The target was the damage-inducible protein DinB from Actinomycetota, or possibly one domain of it. Its binding site spanned helices, strands and loops, and combined aromatic side chains with several acidic ones.

Target sequence: MCYTTRVTISIQHALRHLDWAEQKFFALLEAMPEQYLASHYGNPEWPVAVIAQHIVSGAGWYEFCLTGVFPEEPVVPTSSADFGTLRNDLAKRNAVLHAQADLEDELLTVSYEDDEFTVWRSILLSQAVQHSVEHRAQIACALEANGYQEIDLEELDAWAFARATGL

Starting sequence of the 84-residue minibinder: GLREDFAEFEARIGGMSPDRIARELIRLLRLAAKRSGDPAVQERAKALRKIFIQFMMGSSERIQAELKSNVEESIALIRRVLAE

Predicted complex (target, then binder):
């Protein structure tokens, strides 16, 4: 008999939600008319296309901090199909995060260009979730401000994830 | 060398993401520090690295503005090193 009826939000469930939400979000961006790629809110140097690339680049940074291996720079979208490329890149990053979540927590030493700092594995995994949520919200707001309202963040939240996956 | 690498960077910067620009400049500042031997160039490289790390860990509007400012200062400093 399984005694898993008690539910605590684990980092594994948060990472599963992250992967699921990002895949849906980037598929929605891939379906977006290309006129909205340059949408911004308050900062014209920070359009949706750049923010989307930054979500993937940020995931790559956490992967580097966790593993010491820096993935290739993700593209800045210039067409709707490039969001599909980013979506595939994110799947690769999320597979690494899931593997890291199976490891015991550890205070990691990260070396980057002669700089050195320490950070807990668990903190990096938590930040990977938070970073994506914040920037997806930023994109959605920029799109709404520019007249594109087809992205509903409530369809991506933890409640939607639980319903879709039988949790 | 630094001169050739910086010329390539300047030719490509318009197509680079903010993340890539910062990473390239950190590398170029290290080359500039070796060429000049100037502790101030080394300190600029450290400052840009710190801001870049903060930007990648969480990118508030304040951190975005700090990154932009540090990128601009870094470009100016490399130009000064090459002019000497």

All structures and outcomes here came from computed predictions, not from measurements.

In the starting model, the binder's second helix and the preceding loop supplied mostly polar contacts. Its Ser17, Arg20 and Arg23 gathered around target Glu73, and its Asp19 hydrogen-bonded to target His54 and Ser57. The third helix laid hydrophobic side chains against target Trp46, Trp61 and their neighbours, while the fourth reached target Glu45 and Trp46. Each round introduced mutations into the parent sequence, meaning the best binder design so far.

In round one, Ser17His + Arg23Gln + Phe52Tyr was predicted to impair binding severely. The parent's Ser17 had hydrogen-bonded to target Glu73, its Arg23 had formed a salt bridge with the same carboxylate, and its Phe52 had rested against target Trp61 and Tyr112. The mutant could not be placed reliably, so disruption around that glutamate was only a plausible explanation.

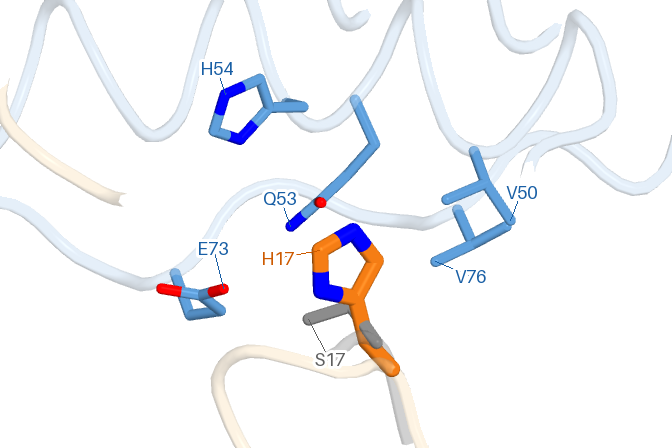
Ser17His near target His54 and Glu73, with the old side chain gray, the new one orange and target residues blue. The close-ups each come from a single predicted structure, whose polar contacts are dashed; some don't hold up in repeat predictions, and the text doesn't count them.

Round two tried Arg30Lys + Arg49Val + Glu61Leu, which came out far ahead in the prediction and became the parent sequence. Binder Lys30 preserved the salt bridges to target Glu113 and Asp114. Binder Val49 still lay against target Glu113 and Asp115, though without arginine's hydrogen bond, and neighbouring binder Lys50 gained a salt bridge to that aspartate. Binder Leu61 only grazed target Gln138. Removing a glutamate near an acidic site may have helped, but no single mutation could be credited.

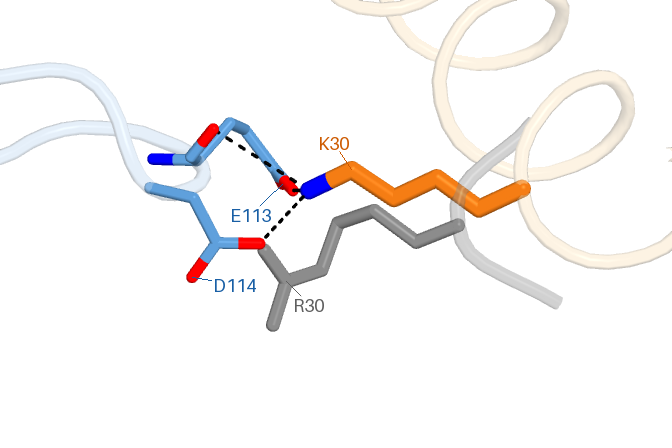
Arg30Lys beside target Glu113 and Asp114.

Val49Arg + Met56Leu + Glu66Ala, in round three, gave a much poorer predicted binder. The restored arginine paired with target Asp115, while binder Lys50 lost that partner, so one salt bridge merely replaced another. Binder Leu56 kept methionine's contact with target Trp61 but not with Ser57, and binder Phe52 came away from the tryptophan. Binder position 66 made no lasting contact in either form.

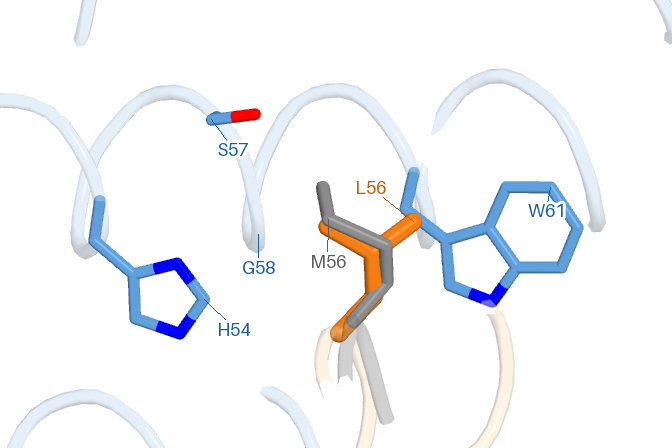
Met56Leu with target His54, Ser57, Gly58 and Trp61.

With Val49Tyr + Met57Trp in round four, the design was far less likely to bind, by the model. Yet the tyrosine added hydrogen bonds to target Asp115 and the Tyr112 backbone, and the tryptophan reached target Cys65, Phe117, Val119 and Leu124. In exchange, methionine's packing against target Trp61 and Tyr62 disappeared, as did contacts made by binder Ile26, Lys50 and Phe52. Bulky rings can make new contacts while displacing their neighbours, which may have happened here.

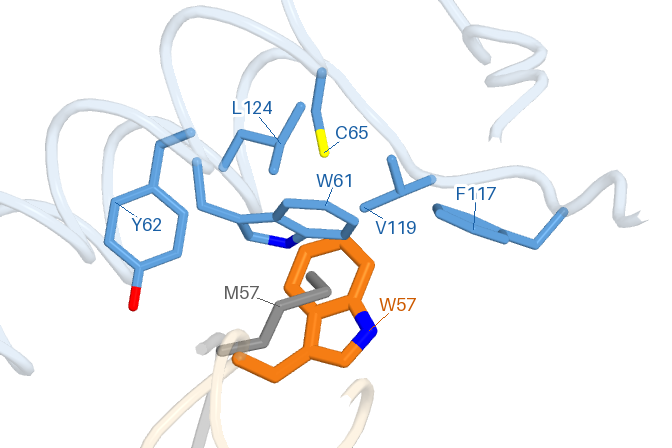
Met57Trp among target Trp61, Tyr62, Cys65, Phe117, Val119 and Leu124.

Round five introduced Ala47Glu + Val49Arg + Ile53Leu and was predicted to bind much worse. The parent's Ile53 had nestled among target Trp61, Tyr112, Asp115 and Phe117, whereas its Ala47 had no regular partner. No dependable complex emerged to show what changed. Arginine at binder position 49 had now featured in two setbacks, though never alone.

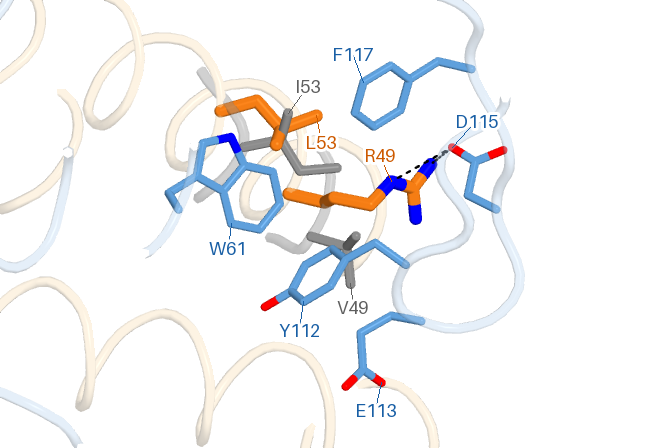
Ile53Leu and Val49Arg near target Trp61, Tyr112, Glu113, Asp115 and Phe117.

In round six, Lys34Glu + Met56Leu was predicted to improve binding, and both mutations entered the parent sequence. Binder Leu56 leaned on target Trp61, giving up methionine's contact with target Ser57 and the backbone hydrogen bond to target Tyr62. Binder Asp19 switched its hydrogen bond from target Ser57 to His54 and no longer sat close to target Glu73, possibly easing charge repulsion. Binder Arg23 gained packing against target Tyr112, while binder Glu34 had no persistent contact. Met56Leu had also been part of round three's loss, so its value could not be judged apart from the accompanying mutations.

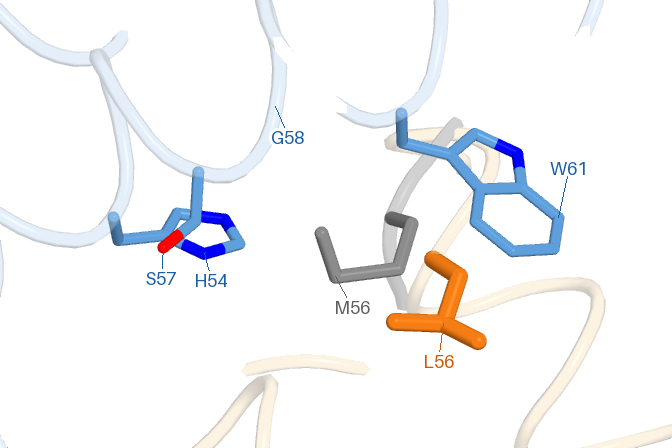
Met56Leu alongside target Trp61, Gly58, Ser57 and His54.

Ser17Lys + Asp19Asn came out far behind in the prediction for round seven. Both mutations replaced hydrogen-bonding residues, the serine paired with target Glu73 and the aspartate with target His54. A lysine near a glutamate might look attractive, but the model found no convincing bound arrangement, leaving the cause unresolved.

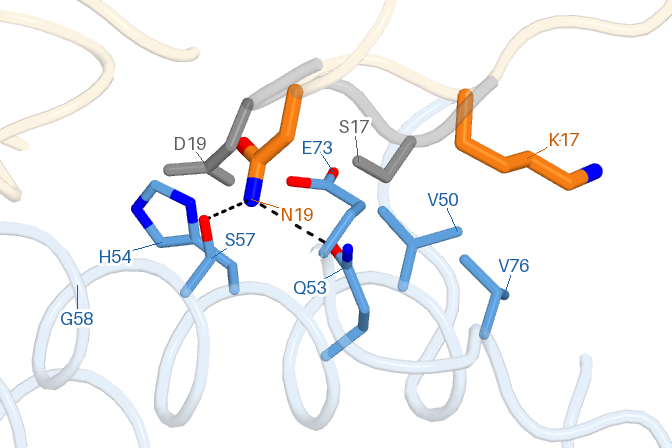
Asp19Asn and Ser17Lys near target His54, Ser57 and Glu73.

Round eight, Asp19Asn + Phe55Tyr, produced a poorer predicted binder. The asparagine hydrogen-bonded to target Ser57 instead of His54, and binder Arg20 lost its salt bridge to target Glu73. The tyrosine retained phenylalanine's packing against target Trp46 and His54. This suggested a disturbed polar network, although a cost from the added hydroxyl could not be excluded.

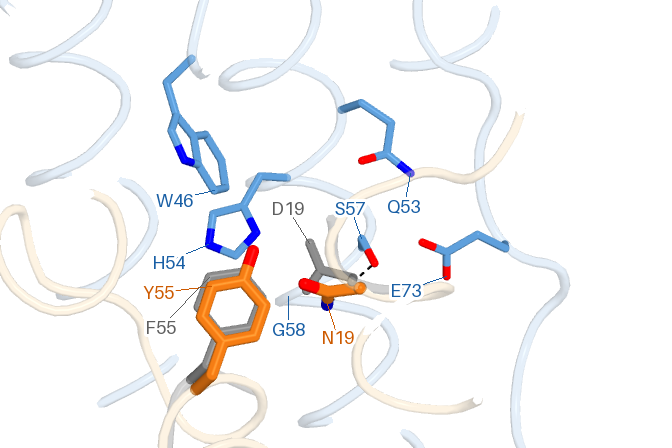
Asp19Asn and Phe55Tyr with target Trp46, His54, Ser57 and Glu73.

For round nine, Arg20Gln + Val49Thr + Phe55Gly made binding much less likely, by the model. Glycine removed the ring that had covered target Trp46 and His54, leaving only a faint touch on the histidine. Neutral glutamine stayed beside target Glu73 but could not form arginine's salt bridge, and threonine lost valine's slight contact with target Asp115. Losing either the aromatic packing or the charge pair could have been costly.

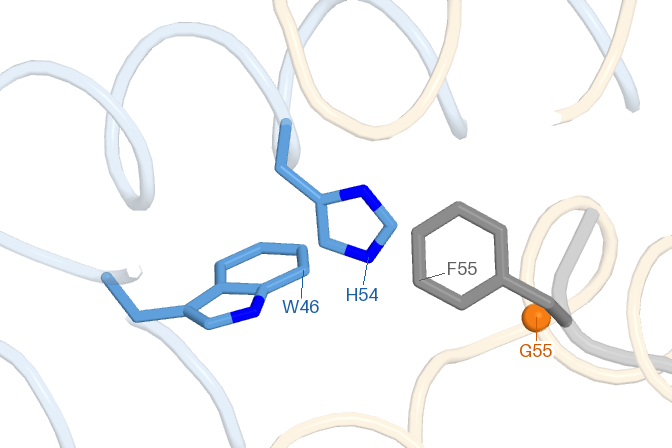
Phe55Gly beside target Trp46 and His54.

Ile26Val + Leu56Tyr, in round ten, was predicted to bind far worse. Both residues kept their partners, target Tyr112 and Glu113 for the valine and target Trp61 for the tyrosine, so the direct contacts explained little. Elsewhere, binder Arg23 left target Tyr112, binder Met57 left target Phe117, and binder Lys68 lost its salt bridge to target Glu45. The altered side-chain sizes may have shifted how the helices sat.

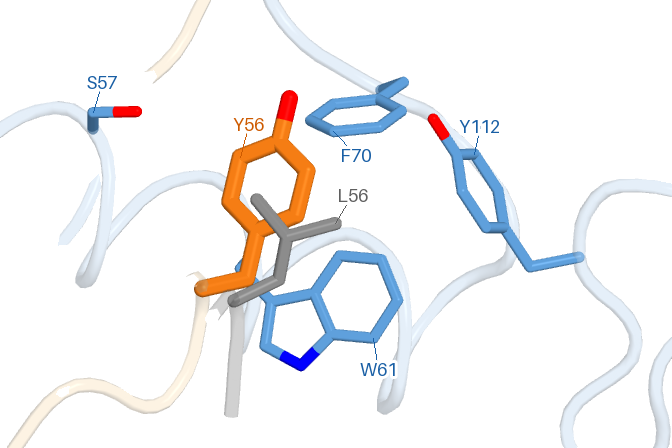
Leu56Tyr among target Ser57, Trp61, Phe70 and Tyr112.

Round eleven brought Leu56Glu + Ala65Val, which was predicted to impair binding greatly. The glutamate hydrogen-bonded to target Trp61, but it put a charge where leucine had offered a nonpolar surface, and shedding water from a carboxylate probably cost more than that bond repaid. Binder Gly58 also lost its backbone hydrogen bond to target Gln127. The valine, like the alanine before it, only brushed target Asn43.

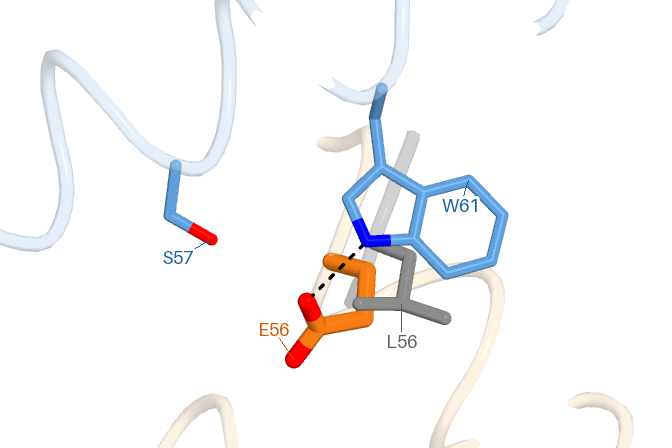
Leu56Glu next to target Ser57 and Trp61.

In round twelve, Ile53Met + Leu56Ala fell far behind the parent sequence in the prediction. Methionine settled against target Trp61, Tyr112 and Phe117, whereas this parent's isoleucine had only skimmed the target. Alanine still met the tryptophan, but presumably covered less of it than leucine had. The contacts from binder Asp19 to target His54 and from binder Arg23 to target Tyr112 were also lost.

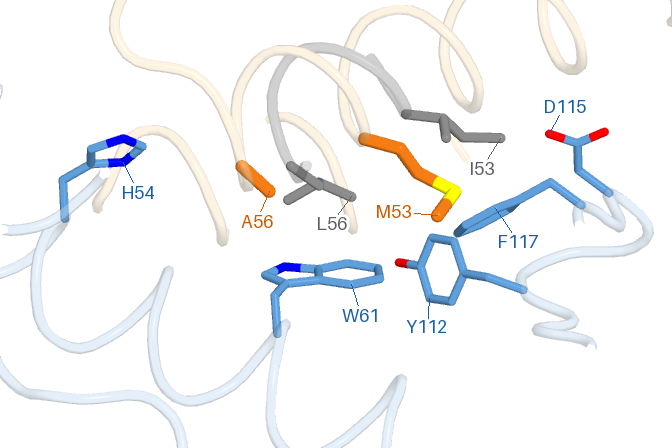
Leu56Ala and Ile53Met with target Trp61, Tyr112 and Phe117.

Asp19Ile + Ile26Gly yielded a much poorer predicted binder in round thirteen. Isoleucine's side chain could not reproduce aspartate's hydrogen bond to target His54, and glycine removed the side chain that had lain against target Tyr112 and Glu113. Glycine also tends to destabilize helices. These remained inferences, because the mutant's placement was too uncertain to interpret.

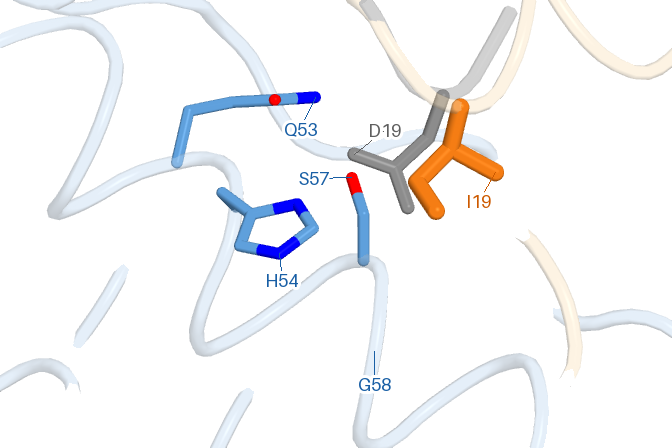
Asp19Ile near target Gln53, His54, Ser57 and Gly58.

Round fourteen tested Phe55Leu + Met57Val, and the design was predicted to bind worse. The leucine held on to target Trp46 but lost His54, while the valine held on to target Trp61 but lost Phe117. Backbone hydrogen bonds from binder position 57 to target Tyr62 and Gln127 survived. Both replacements were hydrophobic, but each seemed too small to span its former partners.

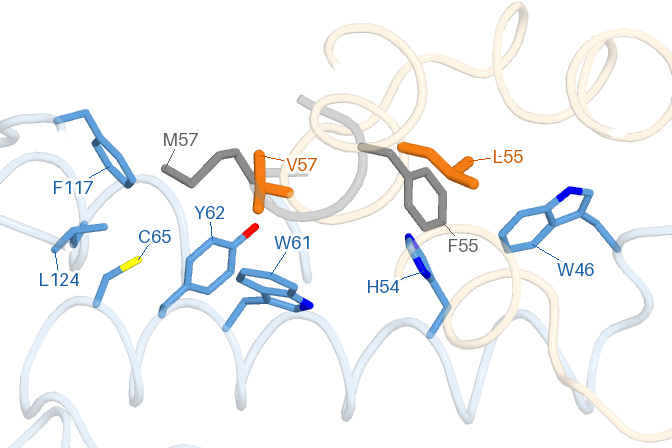
Met57Val and Phe55Leu among target Trp46, His54, Trp61, Tyr62 and Phe117.

In round fifteen, Ile53Val + Leu56Asp + Gln64Lys left the design far less likely to bind, by the model. The valine made contact with target Trp61 and Tyr112, but the aspartate placed a carboxylate against that tryptophan, probably at a cost. The lysine stayed against target Trp46 yet lost the hydrogen bonds that binder Gln64 had made with that residue and with target Gln138.

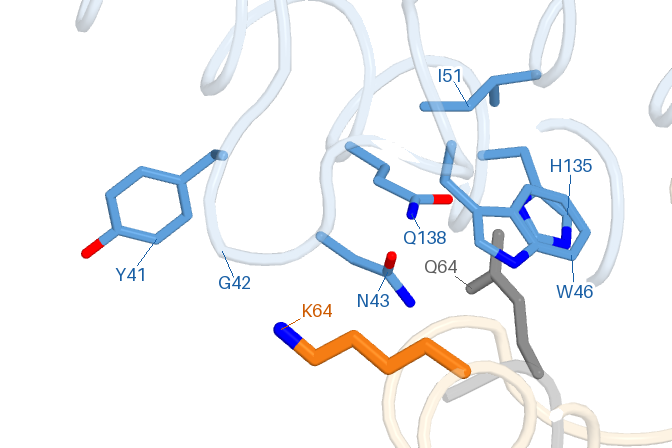
Gln64Lys near target Asn43, Trp46, His135 and Gln138.

The best design overall came from round six and carried Arg30Lys + Lys34Glu + Arg49Val + Met56Leu + Glu61Leu. It was predicted to bind far better than the starting design, and its interface was modelled with confidence.

Final sequence: GLREDFAEFEARIGGMSPDRIARELIRLLKLAAERSGDPAVQERAKALVKIFIQFLMGSSLRIQAELKSNVEESIALIRRVLAE

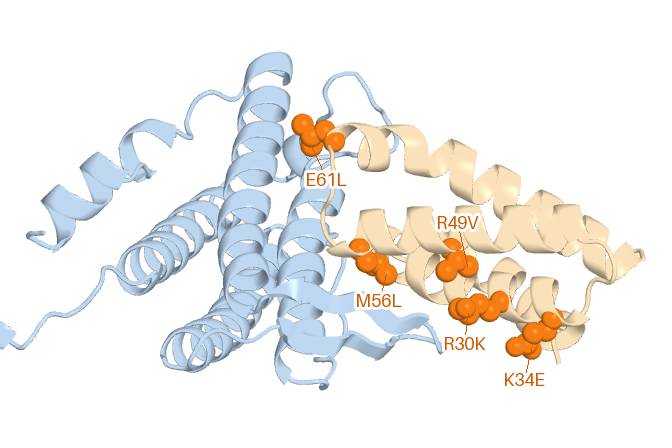
The final complex, with the target pale blue, the binder pale orange and side chains that differ from the start as orange spheres.

Because mutations always came in groups, preferences at single positions remained inferences. At the centre, the predictions favored hydrophobic binder side chains of fitting size: Phe55 across target Trp46 and His54, Leu56 on target Trp61, and Met57 reaching target Trp61 and Phe117, with binder Ile26 against target Tyr112. Around these they favored hydrogen bonds from binder Ser17, Asp19 and Gln64 to target Glu73, His54 and Gln138, respectively, and positive charges at binder positions 20, 30 and 68 facing target Glu73, Asp115 and Glu45. A compact valine appeared to suit binder position 49. The predictions disfavored designs with an acidic, tiny or aromatic residue at binder position 56, arginine or tyrosine at 49, tryptophan or valine at 57, glycine at 26 or 55, or any of the replacements tried for Ser17 and Asp19.